Reshaping a nanobody against a PadR family regulator

The target is a PadR family transcriptional regulator from an Acidobacteriota bacterium: MARSLLTDFELMILLATLRVGEGAYGVAIAREIERTGGRRVVLGAVYTALDRLERNGLVTSTVGEPTAERGGRAKRIFEVTPVGVRAVRSTQNALVSLWTGLPELKGAPS

The starting binder is a nanobody of 114 residues: QVQLQESGGGLVQAGGSLRLSCAASGSISSDSPMGWYRQAPGKQREFVAISYMGKPYYAGSVKGRFTISRDNAKNTVYLQMNSLEPEDTAVYYCNVHEDVTMYWGQGTQVTVSA

Modelled complex:
């Protein structure tokens, strides 16, 4: 069975997590989404989506060591799993297939 | 095209251990993620563990207690479940991601009594 496509927010979260790379925590992921989208992202919504993605095996998380620089609180650090990467590719392929060849969208983003 | 057969489920007391096996028929690429999900009564199916190219990924609730391993020569993935808790009670499903298709086993029941 082919997997369901990601929602736009799920896709953005997974891509942002990959772009942040090592040490990706919720605030960093949210800021990466805001950098490209030009509007604020509610941090609670990011964590809610990350929890759903983790339940489905698209990300995993670990608890990092607390440090004084971060107020002494441990952070959840997220990593995209290989299943998550495949889901991104599937969604990208579907969107590109639908996007391509539409004259109304000349100059569409790549 | 790929068929998955789980085994090793059963009834165990809290603190006990079980080892699940999942054998795949058909050809599976060694770079296809294989793993385990579970579904407790009245709950959504949830991720447990994935093995990909020798690297394991675990749900936080099972990390340190469960170990996934894979024998590519036998097309088989294993889940060693230690320190079982009643909250681990669920049907456990084997899964493989071959190309763009997800294949699922029929499931094996694991019941952990208090």
């Amino acid at each position: 069975m082919a997997r369901s496509l990601l929602t736009d927010f799920e896709l953005m979260i997974l891509l942002a997590t990959l772009r942040v790379g090592e040490g990706a925590y919720g605030v960093a992921i949210a800021r990466e989404i805001e950098r490209t989208g030009g509007r604020r992202v509610v941090l609670g919504a990011v964590y809610t989506a990350l929890d759903r993605l983790e339940r489905n095996g698209l990300v995993t998380s670990t608890v990092g060591e607390p440090t004084a620089e971060r107020g002494g609180r441990a952070k959840r650090i997220f990593e995209v799993t290989p299943v998550g990467v495949r889901a991104v590719r599937s969604t990208q392929n579907a969107l590109v297939s639908l996007w391509t060849g539409l004259p109304e969208l000349k100059g569409a983003p790549s | 095209q790929v068929q998955l057969q789980e085994s090793g489920g059963g009834l165990v007391q809290a603190g006990g251990s079980l080892r699940l096996s999942c054998a795949a028929s058909g050809s599976i690429s060694s770079d296809s993620p294989m793993g385990w999900y579970r579904q407790a009564p009245g709950k959504q199916r949830e991720f447990v563990a994935i093995s990909y190219m020798g690297k394991p990924y675990y749900a936080g609730s099972v990390k340190g207690r469960f170990t996934i391993s894979r024998d590519n020569a036998k097309n088989t993935v294993y889940l060693q479940m230690n320190s079982l808790e009643p909250e681990d009670t669920a049907v456990y499903y084997c899964n493989v991601h071959e190309d763009v298709t997800m294949y699922w086993g029929q499931g094996t029941q694991v019941t952990v009594s208090a």

Every structure and binding effect described here comes from computation, with nothing measured. Residues are numbered sequentially along each chain, not by an antibody scheme.

Consider the site in three parts. Target Thr81, Pro82 and Val83 offer a largely nonpolar patch, covered by binder Pro33 from CDR1, Ile50, Tyr52 and Tyr57 from CDR2, and His97 from CDR3. Around it, binder Asp31 makes a backbone hydrogen bond to target Arg86, binder Lys55 forms a salt bridge with target Glu79, and CDR3 reaches target Met1 and Arg3. Finally, the binder's framework residues Tyr37, Gln44 and Phe47 meet target Arg55, Asn56, Gly57 and Thr60.

Each candidate is built on, and compared with, the best design so far, which we call the reference.

Candidate 1. Y52E is predicted to weaken binding greatly. In the reference, binder Tyr52 rests against target Pro82, a common pairing of aromatic ring and proline. With glutamate, no reliable binding pose emerges. The likely reason is that a charged carboxylate is a poor substitute for a flat ring over this nonpolar surface. Tyr52 stays.

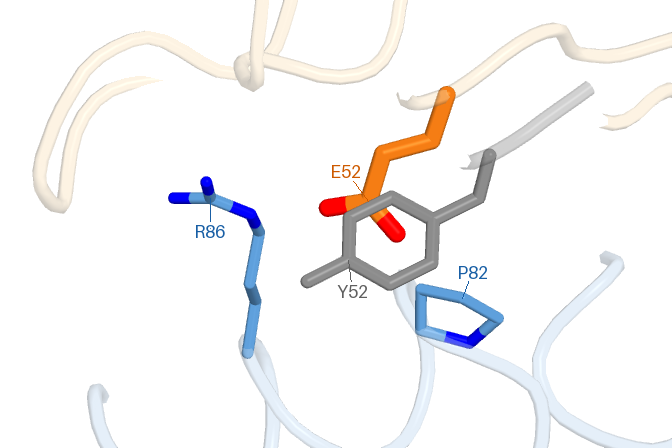
Y52E beside target Pro82 and Arg86, with the old side chain in gray, the new one in orange and target residues in blue. Here and below, any dashes link polar atoms that lie close in one sampled model; the text follows the consensus of the predictions, so the two can differ.

Candidate 2. Following D31E + Y52R, the binder is expected to bind much more weakly. The original residues supply the backbone hydrogen bond to target Arg86 and the packing against target Pro82, but the variant cannot be placed with confidence. Either swap could contribute, though together with candidate 1 this suggests that binder position 52 takes poorly to a charge of either sign. Neither is kept.

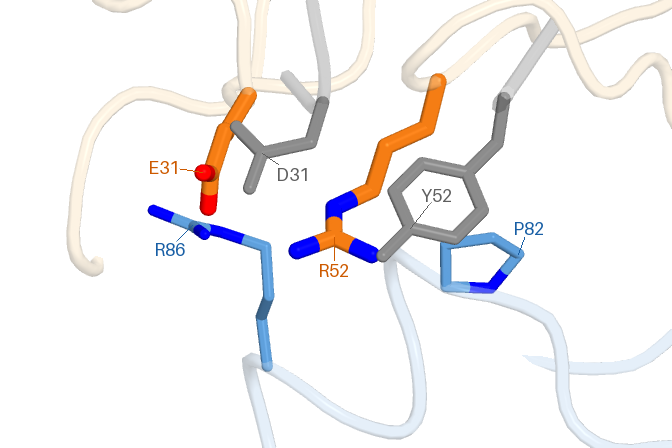
D31E and Y52R with target Pro82 and Arg86.

Candidate 3. If S32H + Y57A is tested, it should, by prediction, come out far behind the reference. Binder Ser32 only grazes target Arg86, whereas binder Tyr57 covers target Thr81 and Pro82. The variant has no dependable pose to inspect. Cutting a broad ring down to a methyl group is the natural suspect, although the bulkier histidine may also interfere. The reference stands.

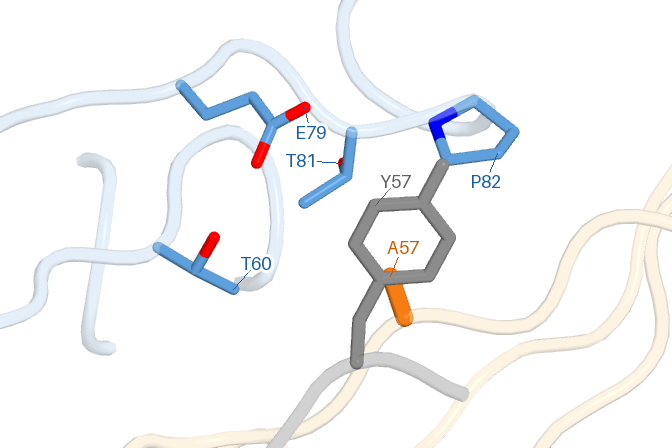
Y57A with target Thr60, Glu79, Thr81 and Pro82.

Candidate 4. The binder is changed by Y58T + V100Y, with essentially no net effect on computed binding. Binder position 58 brushes target Thr60 either way. In CDR3, Val100 hardly reaches the target's first residues, while Tyr100 lies against target Arg86 and Arg89. Binder His97 gains a backbone hydrogen bond to target Arg86, but binder Thr101 and Met102 lose their packing with target Met1 and Arg3. Gains and losses plausibly cancel, and the swaps are dropped.

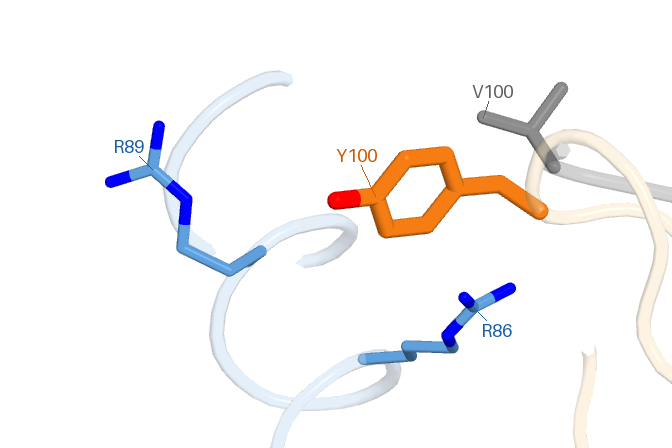
V100Y with target Arg86 and Arg89.

Candidate 5. Grafting Y52H + V100D onto the reference improves its predicted grip on the target. Binder His52 keeps a flat ring against target Pro82. Binder Asp100 replaces valine's glancing contacts with a hydrogen bond to target Ser90, whose hydroxyl suits a carboxylate. The rest of CDR3 trades contacts as in candidate 4, gaining the bond to target Arg86 and losing packing at the target's N-terminus. Neither swap is tested alone, so credit belongs to the pair. This is the new reference.

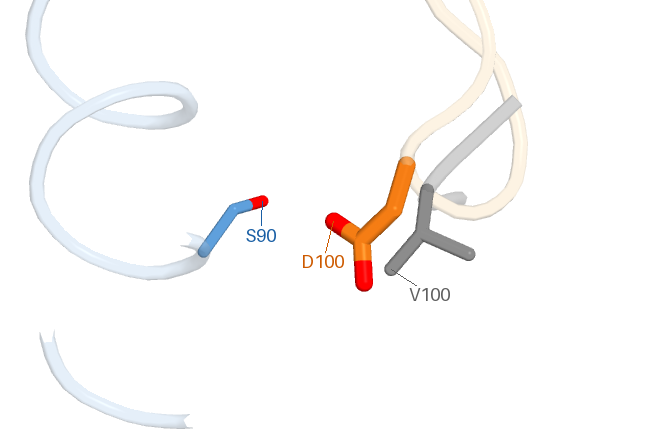
V100D with target Ser90.

Candidate 6. Y58D + H97I sharply weakens modelled binding. Binder position 58 still only skims target Thr60. Binder Ile97 packs against target Val83 and Arg86, but lacks the backbone hydrogen bond that histidine makes to the latter. Other contacts disappear too: binder Pro33 with target Val83, binder Gln44 packing with target Arg55, and binder Asp100 with target Ser90. Such scattered losses suggest a wider disturbance, which either swap might cause. Both are discarded.

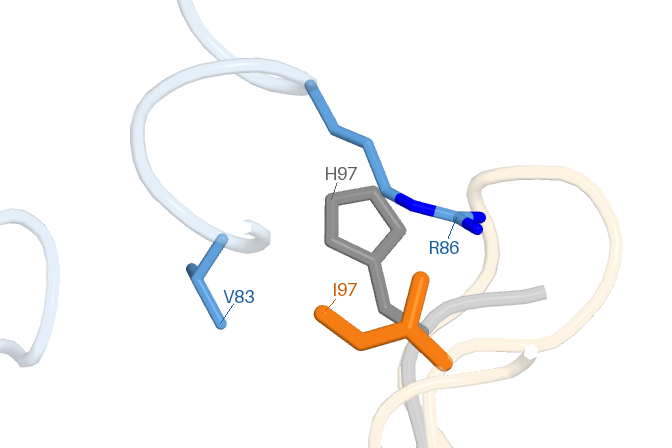
H97I with target Val83 and Arg86.

Candidate 7. Following I50V + Y57F, the binder is predicted to bind about as strongly as before. The shorter Val50 of the binder scarcely reaches target Val83, and binder Pro33 loses its packing there too. Binder Phe57 still covers target Thr81 and Pro82, while exchanging target Thr60 for Glu79. The tyrosine hydroxyl therefore seems dispensable. The reference is unchanged.

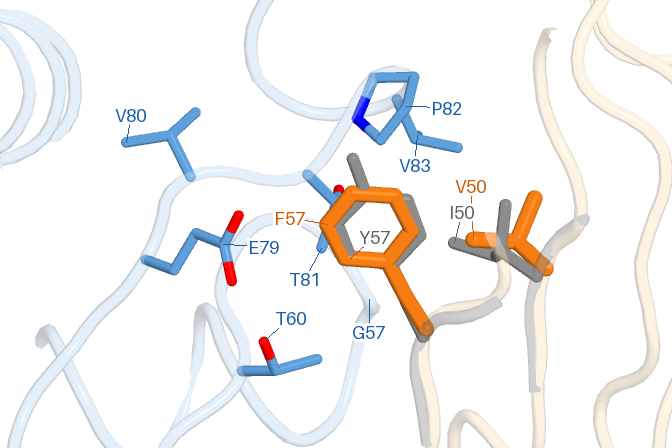
I50V and Y57F with target Gly57, Thr60 and Glu79 through Val83.

Candidate 8. If Y57W is tested, it is expected to come out roughly level with the reference. Tryptophan lies against target Thr60, Thr81 and Pro82, just as tyrosine does in the current reference. There appears to be room for a larger aromatic side chain, but no reward for it, so the binder keeps Tyr57.

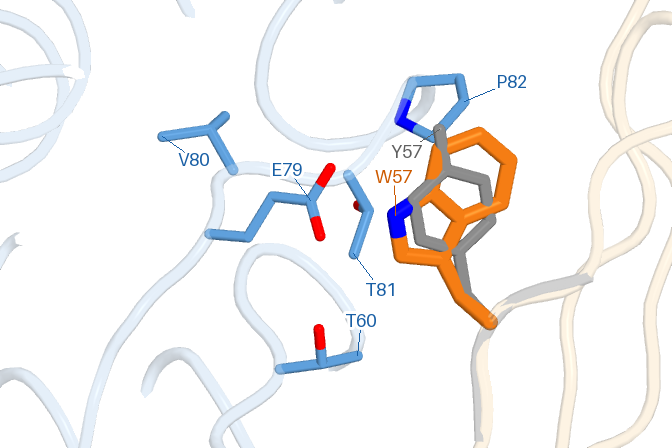
Y57W with target Thr60 and Glu79 through Pro82.

Candidate 9. The binder is changed by I50L + Y57S, and what follows is a severe impairment of predicted binding. No trustworthy pose remains. Leucine alters the branching of the side chain that meets target Val83, while serine removes the ring over target Thr60, Thr81 and Pro82. The parallel with candidate 3 points to the missing ring, without clearing leucine. Neither swap goes forward.

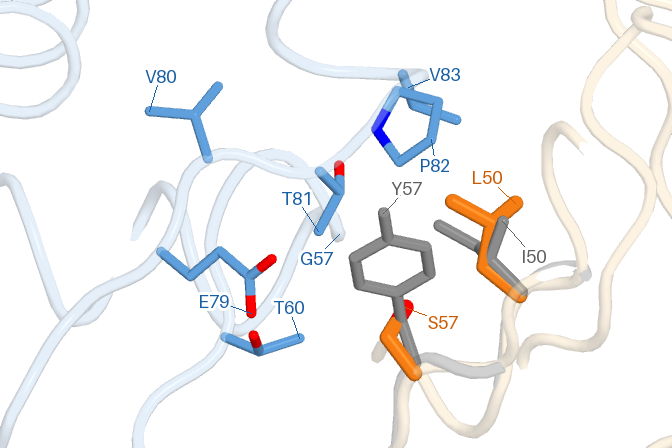
I50L and Y57S laid onto the reference pose, with target Gly57, Thr60 and Glu79 through Val83.

Candidate 10. Grafting I50V + H52M onto the reference loosens its computed grip. Binder Met52 still contacts target Pro82, but binder Val50 only brushes target Pro82 and Val83. Binder His97 gains packing with target Val83 and loses its bond to target Arg86, while binder Pro33 and Tyr57 lose packing with target Val83 and Thr60, respectively. Since I50V is tolerated in candidate 7, we may suspect that flexible methionine fits the proline less well than a ring does. The reference holds.

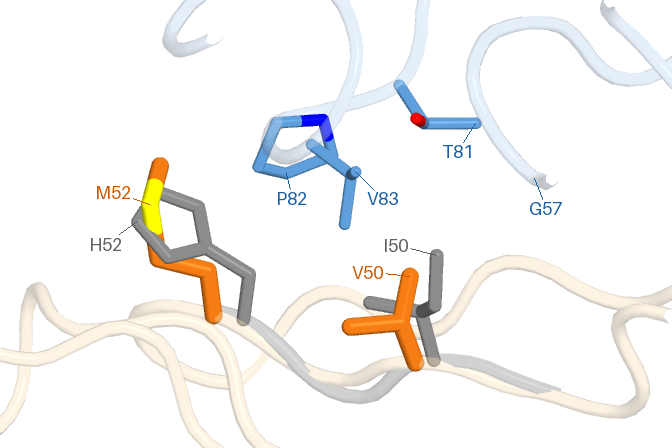
I50V and H52M with target Gly57, Thr81, Pro82 and Val83.

Candidate 11. Y57L + Y58W greatly weakens predicted binding. Binder Leu57 retains target Thr81 but gives up Thr60 and Pro82, and binder Trp58, for all its size, hardly engages target Thr60. The result suggests that hydrophobicity alone is insufficient at binder position 57, although the tryptophan may carry a cost of its own. Both swaps are set aside.

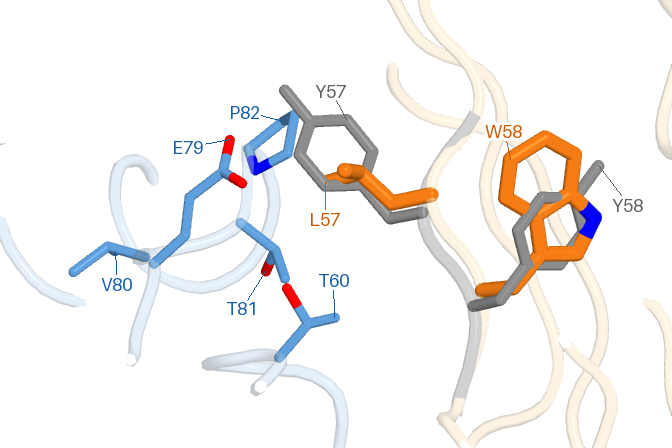
Y57L and Y58W with target Thr60 and Glu79 through Pro82.

Candidate 12. Following P33Q + Y57I, the modelled binder holds the target far more weakly. In the reference, binder Pro33 sits against target Pro82, Val83 and Arg86. Glutamine brings a polar amide to that partly nonpolar spot, while isoleucine removes the broad ring at binder position 57. Both are plausible liabilities, but the pose is too uncertain to show new contacts. We keep neither.

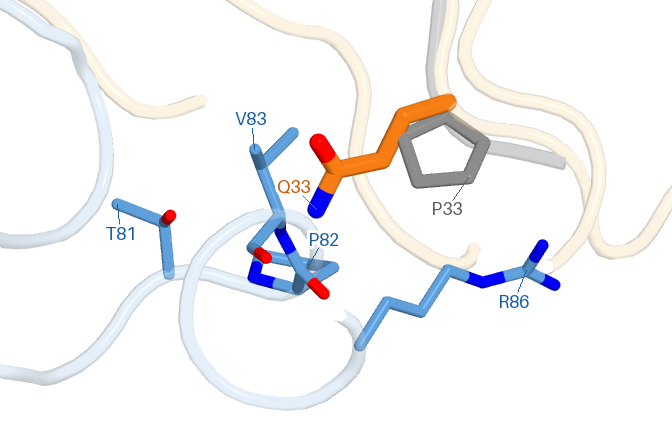
P33Q laid onto the reference pose, with target Thr81, Pro82, Val83 and Arg86.

Candidate 13. If T101L is tested, the prediction puts it about level with the reference. Binder Thr101 grazes target Met1, and leucine does little more, skimming target Met1 and Ala2. Binder Asp100 exchanges its hydrogen bond to target Ser90 for a salt bridge with target Arg3, and binder His97 loses its bond to target Arg86. CDR3 seems to have alternative arrangements of similar value. The swap is not adopted.

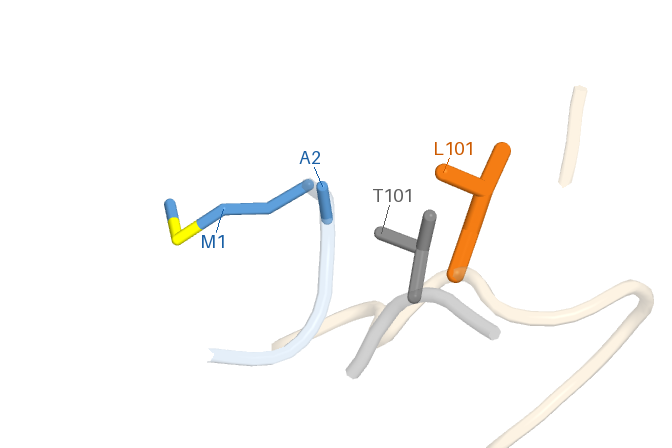
T101L with target Met1 and Ala2.

Candidate 14. The binder is changed by P33Y, and the computed consequence is a large loss of binding. Compact proline fits against target Pro82, Val83 and Arg86, whereas the tyrosine variant finds no convincing pose. This single swap shows that binder position 33 is sensitive. The ring may be too bulky for the space, or may distort CDR1. Proline is retained.

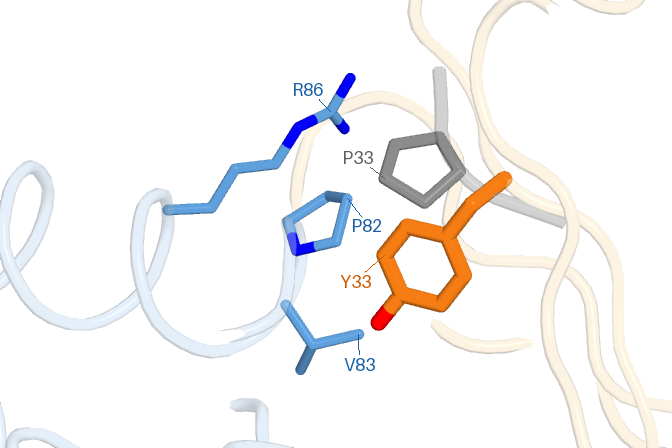
P33Y with target Pro82, Val83 and Arg86.

Candidate 15. Grafting Y57H + Y58W onto the reference is expected to loosen its grip drastically. Binder His57 keeps only target Pro82, losing Thr60 and Thr81, and binder Ile50 no longer packs against target Val83. Binder Trp58 again just grazes target Thr60. A small, polar ring probably covers too little of this surface, but Y58W also appears in candidate 11 and could contribute to both results. The reference remains.

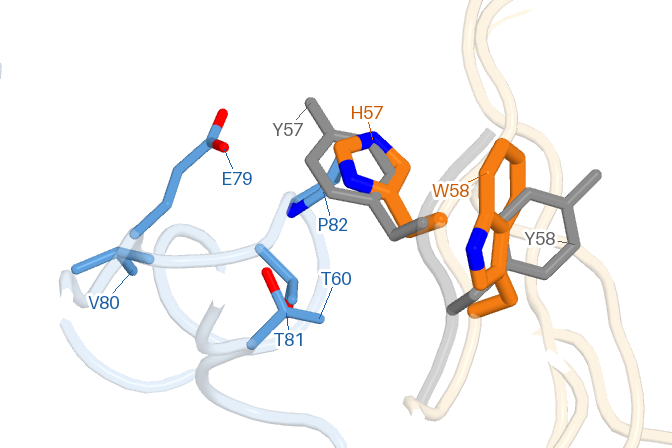
Y57H and Y58W with target Thr60 and Glu79 through Pro82.

Candidate 16. Y57W + Y103V has no appreciable effect on predicted binding. Binder Trp57 spans target Glu79 through Pro82 rather than reaching Thr60, and binder position 103 makes no lasting contact before or after. Binder His97 and Asp100 gain hydrogen bonds to target Arg3, and that histidine picks up target Val83 while losing its bond to target Arg86. Again a large aromatic is tolerated and CDR3 changes partners without benefit, so neither swap is kept.

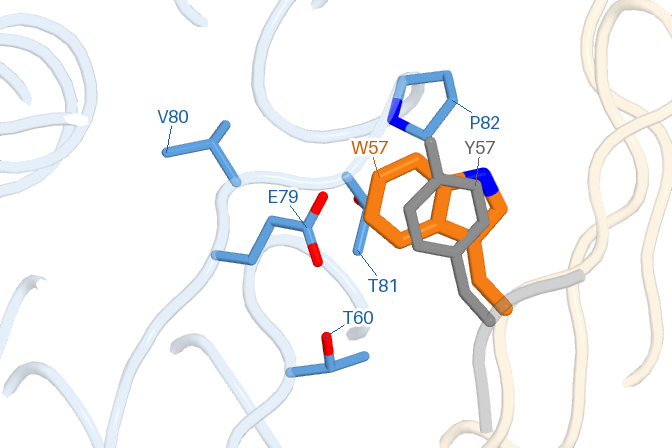
Y57W with target Thr60, Glu79, Val80, Thr81 and Pro82.

Candidate 17. Following P33I, the binder is predicted to bind more strongly. Binder Ile33 meets the same target residues as proline: Pro82, Val83 and Arg86. Binder His97 shifts its packing from target Arg86 to Val83, binder Ile50 loses its packing with target Val83, and binder Asp100 loses its bond to target Ser90. These contacts do not by themselves explain the gain; perhaps the branched hydrocarbon fills the space more snugly. This candidate becomes the reference.

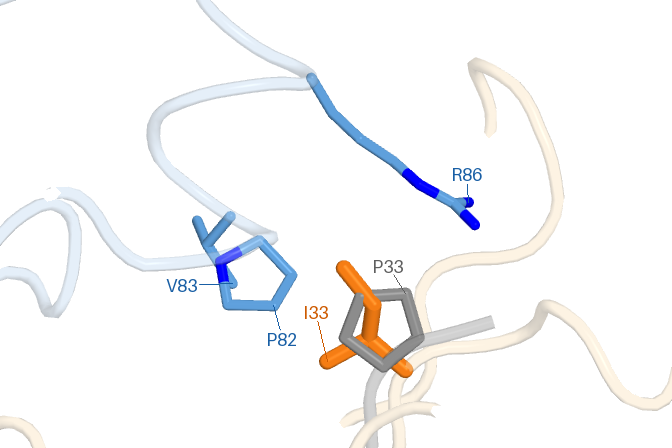
P33I with target Pro82, Val83 and Arg86.

The best design overall carries P33I + Y52H + V100D: QVQLQESGGGLVQAGGSLRLSCAASGSISSDSIMGWYRQAPGKQREFVAISHMGKPYYAGSVKGRFTISRDNAKNTVYLQMNSLEPEDTAVYYCNVHEDDTMYWGQGTQVTVSA

Its predicted binding is far better than that of the starting nanobody, and its interface is modelled with confidence.

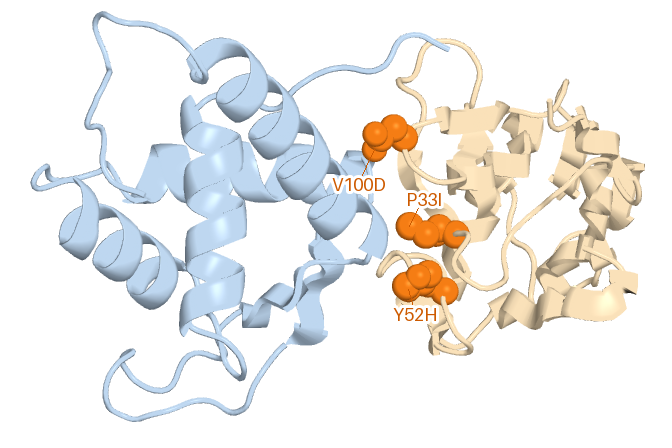
The whole final complex, with the target in pale blue, the binder in pale orange and side chains that differ from the start as orange spheres.

What does this target want from a binder? The predictions favor close coverage of target Thr81, Pro82 and Val83. At binder position 33, that means a nonpolar side chain of moderate size, with isoleucine ahead of proline. Binder position 52 does best with a ring, histidine or tyrosine, and position 57 with a broad aromatic such as tyrosine, phenylalanine or tryptophan.

Around this core, the favored design keeps a polar rim. Binder Asp31, His97 and Asp99 make backbone hydrogen bonds to target Arg86, which also forms a salt bridge with binder Asp31. Binder Lys55 pairs with target Glu79, and the framework's Tyr37, Gln44 and Phe47 hold target Arg55 and Asn56, though no swap tests these residues. Aspartate at binder position 100 belongs to a favorable pair of swaps, but its bond to target Ser90 appears dispensable.

The predictions argue against charge at binder position 52 and a bulky ring at 33. On the less direct evidence of paired swaps, they also discourage glutamine at 33, isoleucine at 97, and small, aliphatic or histidine side chains at 57.